The target is a bacterial HTH merR-type domain-containing protein: MTDILDIAAIARATGLTSRALRFYEARGLVAPLRTASGRRLFGPAELARLHELLALKRAGLSLAQIKTLFDGRPIDLGALLRAQIAAIDAQAQELAQARSHLETALSRIDRGEPLDAATLCSLIRSGESMTMQEEWKAVSGRYISAQAEADFAETMPNMPADFDQAAYSAQWADLTTRIEAALPLDPASAAAGAFYDEWQALLAPFTAIATPAMMEGVTRMYDHVDEWKDERHPPFASAVWDFIRSVGAARQM

The starting design is a 67-residue minibinder: SPEADRIANLFLEKILKFAASGKASSSPAGERLHEKMVDNYVGIRKGKVKNPRKAWDEAFLELAALQ

All structures and outcomes here are computed predictions, and none has been tested experimentally.

Round 1 pairs N9M in binder helix 1 with L61R in helix 3. N9 only grazes target A79, and binder L61 has no stable contact. In this model, the mutations appear to leave the binder no better or worse at binding. The binder sits differently and M9 packs against target A79, to no evident benefit, while R61 finds no partner. The starting design remains the template, the best design so far, on which each variant is built.

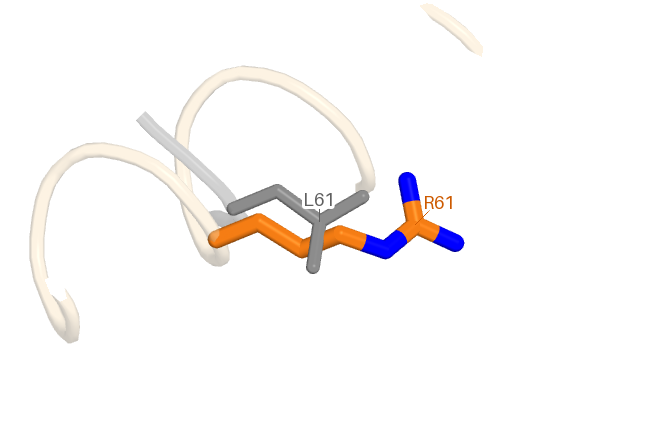
Binder L61R, with the old side chain in gray and the new in orange; target residues, blue in other close-ups, are too distant to appear. Only one of the repeated predictions is pictured each time, with dashes for its possible hydrogen bonds; some don't hold up in repeat predictions, and the text doesn't count them.

Round 2 makes L66K and Q67M at the binder's C-terminus, where neither original residue steadily touches the target. The modeled complex suggests that the pair does not change binding appreciably. Although the pose differs, both positions stay out of the interface, which probably explains the tolerance.

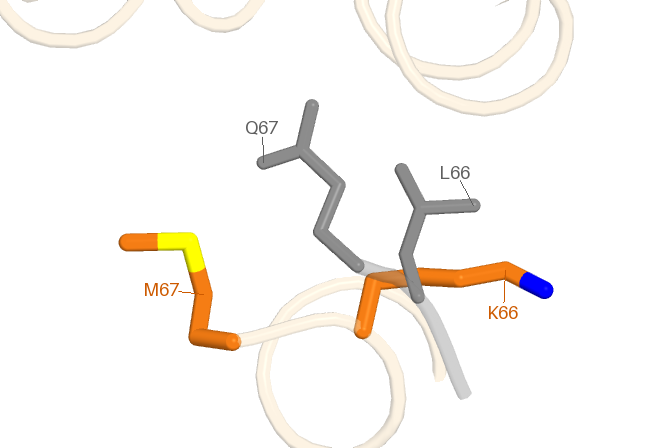
Binder L66K and Q67M, with no target residue near enough to draw.

Round 3 combines L12V, at a helix 1 position resting on target L80 and A83, with Q67E at the free C-terminus. Predicted binding stays about where it was. In an altered pose, V12 lightly touches target L56, L80 and A83, and E67 remains unengaged. Valine may retain just enough hydrophobic surface to serve here. The template is unchanged.

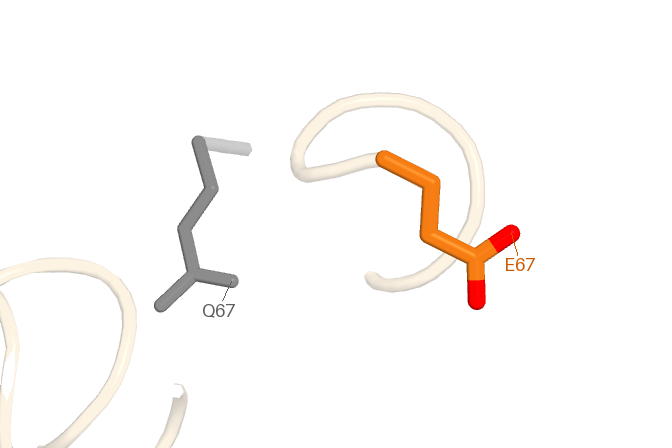
Binder Q67E, with no target residue within drawing range.

Round 4 introduces V38Y in helix 2, where valine packs against target L61. This mutation weakens predicted binding. The variant has no reliable pose, so its contacts are unknown, but a large aromatic ring may not fit where the small valine sits.

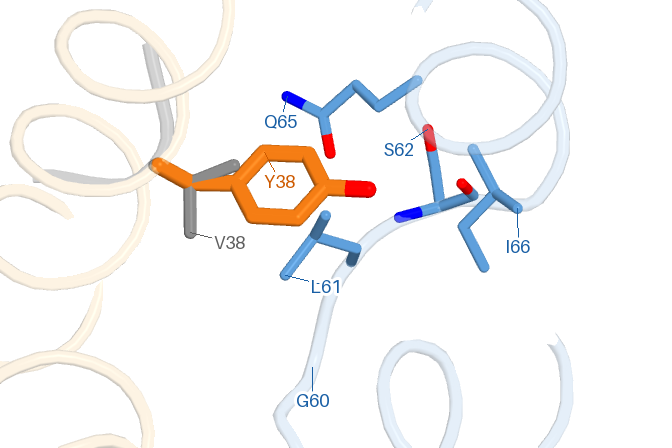
Binder V38Y, overlaid on the template pose beside target G60, L61, S62, Q65 and I66.

Round 5 makes E13M in helix 1 and R45E in helix 2. E13 lies against target A86, while R45 packs on target L69 and I75 and hydrogen-bonds to the backbone of R73 and P74. One would expect this variant to bind more weakly than the template. It cannot be placed on the target with confidence. Glutamate cannot donate arginine's hydrogen bonds, a plausible cause, although the two mutations are not separated here.

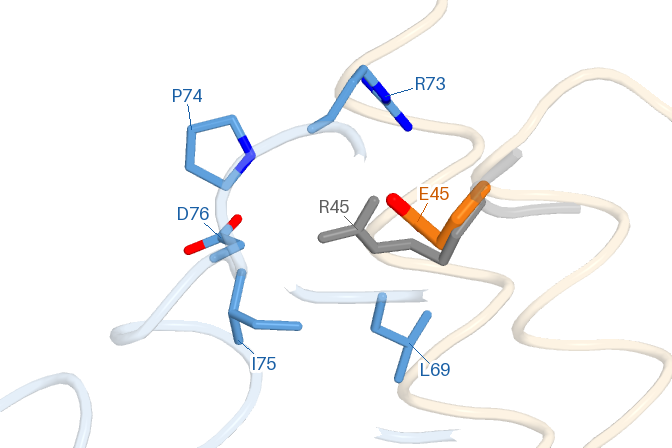
Binder R45E, overlaid on the template pose near target L69 and R73 through D76.

Round 6 tests V42S, at a helix 2 position in contact with target L69. In this model, the mutation appears to leave the binder worse at binding. No dependable complex emerges; the smaller, polar serine is presumably a poor partner for a leucine side chain.

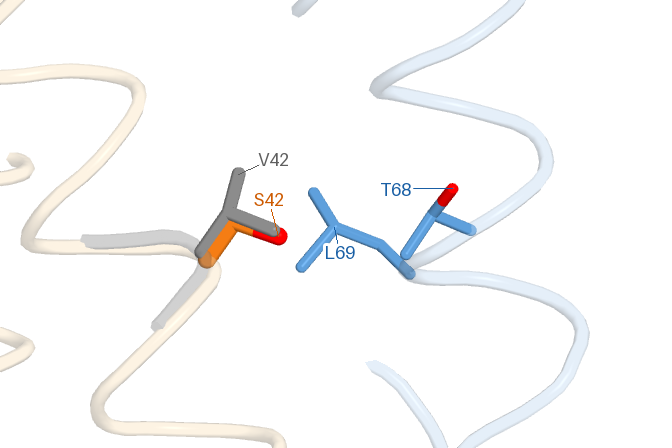
Binder V42S, overlaid on the template pose next to target T68 and L69.

Round 7 puts two lysines into helix 1, D5K and I15K. D5 forms a salt bridge with target R73, and I15 brushes target A59 and L61. The modeling suggests that the pair loosens binding relative to the template. The pose is uncertain. K5 would face a like charge and K15 would bring a charge to a nonpolar patch, so either or both could be responsible.

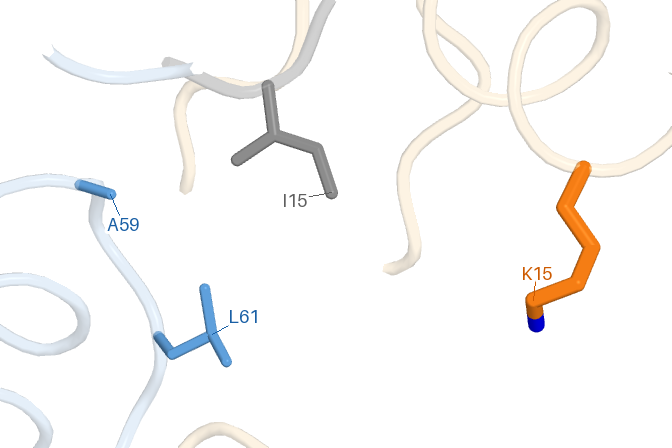
Binder I15K, overlaid on the template pose with target A59 and L61.

Round 8 makes A19K in helix 1, where alanine touches target A59. Predicted binding goes up. The binder adopts a different pose, with K19 still against A59. Lysine's long aliphatic stem may offer more packing surface, but the contacts alone do not explain the gain. The A19K variant becomes the template.

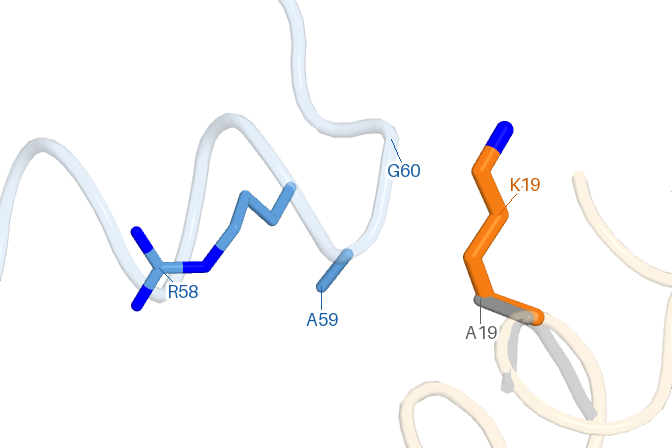
Binder A19K beside target R58, A59 and G60.

Round 9 introduces L16K in helix 1, replacing a leucine that packs against target A59, A83 and Q84. The mutation greatly weakens predicted binding. No credible pose is found, and the likely cost is burying a charge in a largely hydrophobic site.

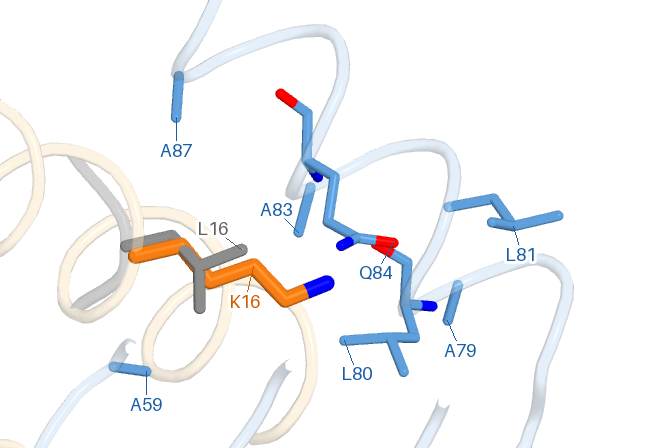
Binder L16K, overlaid on the template pose among target residues including A59, L80, A83 and Q84.

Round 10 combines L12A with I44V. L12 contacts target L80 and A83, whereas I44, in helix 2, only skims target R73. One would expect the variant to bind more weakly than the template. Its placement is unresolved. Lost packing at position 12 is a reasonable suspect, though this round cannot apportion the effect.

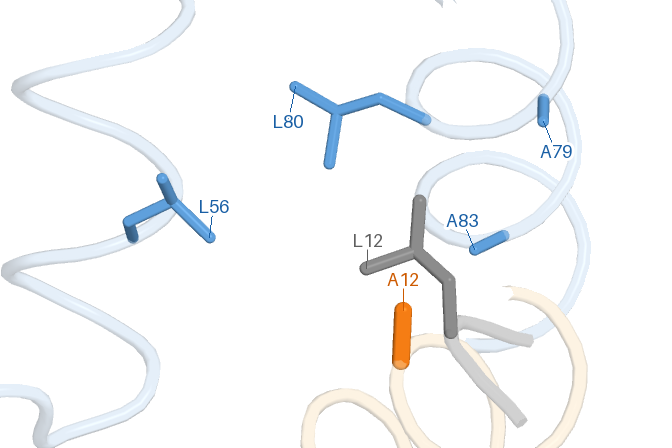
Binder L12A with target L56, A79, L80 and A83.

Round 11 makes L16F, again replacing the leucine that meets target A59, A83 and Q84. In this model, the mutation appears to leave the binder better at binding. F16 keeps those partners and also reaches target A55 and L80, suggesting that the larger nonpolar ring fills the site more completely. The template now carries A19K and L16F.

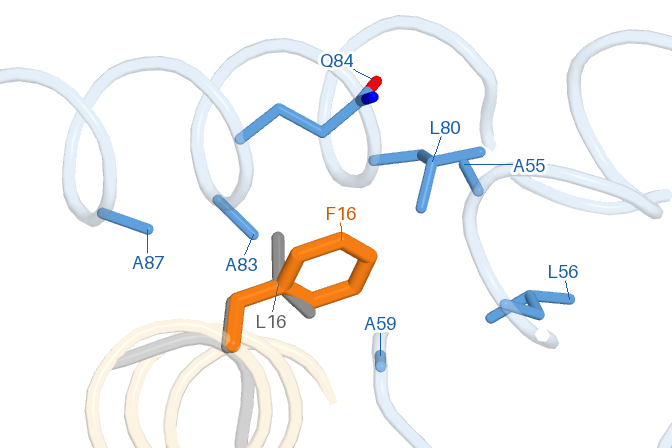
Binder L16F among target A55, L56, A59, L80, A83, Q84 and A87.

Round 12 tests R45H. In the template, R45 lies on target L69 and hydrogen-bonds to the backbone of target R73 and P74, close to the positive charge of R73. The modeling suggests that the mutation loosens binding sharply. The variant lacks a trustworthy pose. Histidine is probably too short to make the same backbone bonds, which, consistent with round 5, seem to outweigh any repulsion between the arginines.

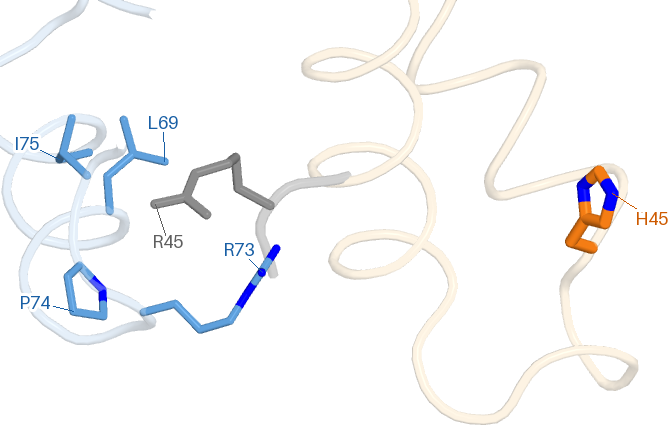
Binder R45H, overlaid on the template pose near target L69, R73, P74 and I75.

Round 13 pairs F16I with K23H. F16 contacts target A55, A59, L80, A83 and Q84, while K23, in a binder loop, has no steady partner in this template. Predicted binding goes down. I16 retains only A83 and Q84, H23 is unengaged, and binder A20 loses its contact with target Q91. Underfilling the site at position 16 would agree with round 11, although a contribution from K23H is not excluded.

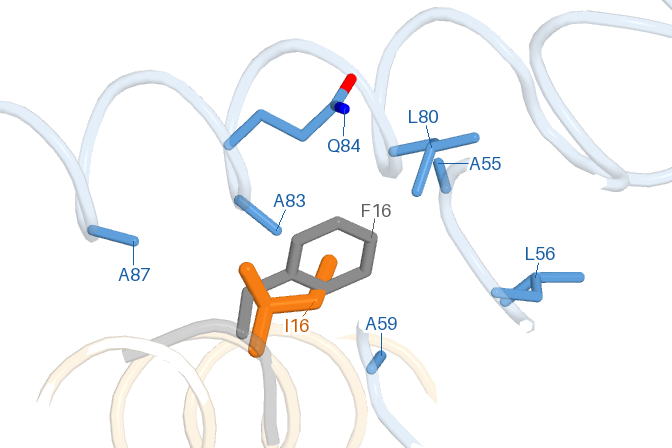
Binder F16I among target residues including A55, A59, L80, A83 and Q84.

Round 14 makes K46M in helix 2, where lysine rests against target T68. The mutation leaves predicted binding essentially as it is. M46 keeps T68 and adds target G72, so an aliphatic stem may suffice here, with or without a charge. The template keeps K46.

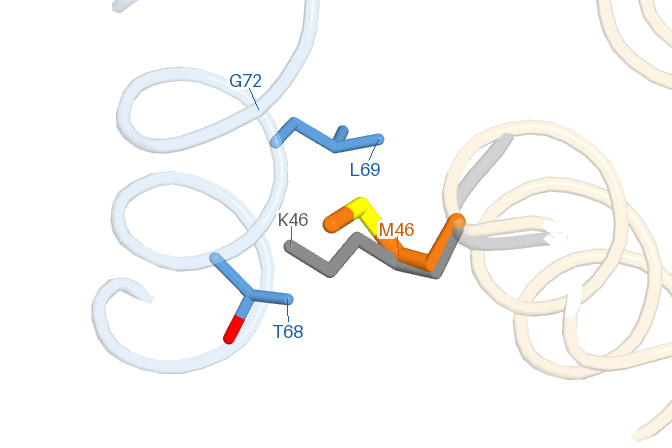
Binder K46M beside target T68, L69 and G72.

Round 15 tests L12A alone, shortening the side chain that covers target L80 and A83. One would expect this variant to bind more weakly than the template. A12 barely reaches A83, and the pose shifts, bringing binder Y41 onto target L61 and binder V42 onto target T68. These additions apparently do not offset the lost packing. Given that valine is tolerated in round 3, alanine seems to fall below the size this position needs.

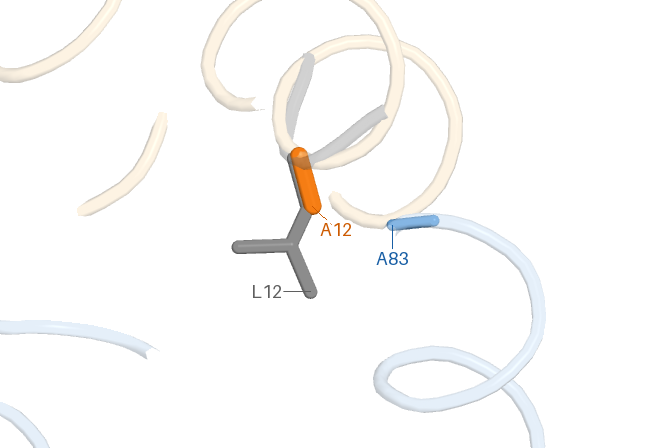
Binder L12A next to target A83.

Round 16 combines V38I in helix 2 with F60Q in helix 3. V38 packs against target L61; F60, which touches target I144 in the starting design, has no stable contact in this template. In this model, the mutations appear to leave the binder better at binding. I38 contacts target G60 as well as L61, and Q60 stays off the interface. An extra methyl group may improve the fit where tyrosine seems too bulky, but neither mutation is tested alone. Both enter the template.

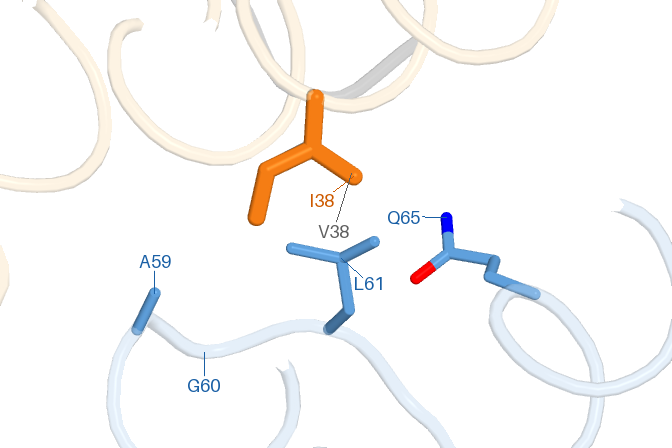
Binder V38I with target A59, G60, L61 and Q65.

The best design carries L16F, A19K, V38I and F60Q, has a confidently modeled interface, and is predicted to bind far better than the starting design: SPEADRIANLFLEKIFKFKASGKASSSPAGERLHEKMIDNYVGIRKGKVKNPRKAWDEAQLELAALQ

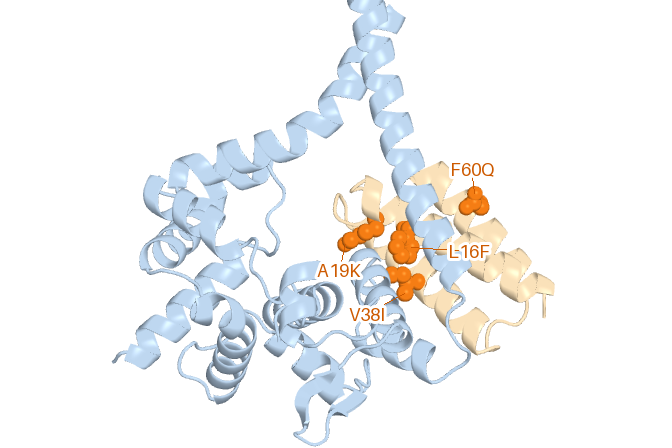
The final complex, with the target in pale blue, the binder in pale orange and the side chains that differ from the start as orange spheres.

Overall, the predictions favor hydrophobic packing from binder helices 1 and 2, flanked by polar contacts. In helix 1, position 16 does best with a large nonpolar side chain, phenylalanine among those tried, spanning target A55, A59, L80, A83 and Q84. Position 12 calls for leucine, or perhaps valine, over target L80 and A83. Lysine is preferred to alanine at position 19, which ends up against target R58 and A59.

In helix 2, the predictions favor branched aliphatic residues at position 38, against target G60 and L61, and at position 42, against target L69, along with arginine at 45 to reach the backbone of target R73 and P74. The final model also retains the salt bridge from binder D5 to target R73, and hydrogen bonds from binder H34 to the target A59 backbone and from binder D39 to target Q65, though none is tested individually.

The models argue against lysine at 16, alanine at 12, tyrosine at 38, serine at 42 and histidine at 45. Paired mutations also cast doubt on isoleucine at 16, glutamate at 45 and lysines at 5 and 15, whereas the changes tried at position 46 and the C-terminus make little predicted difference.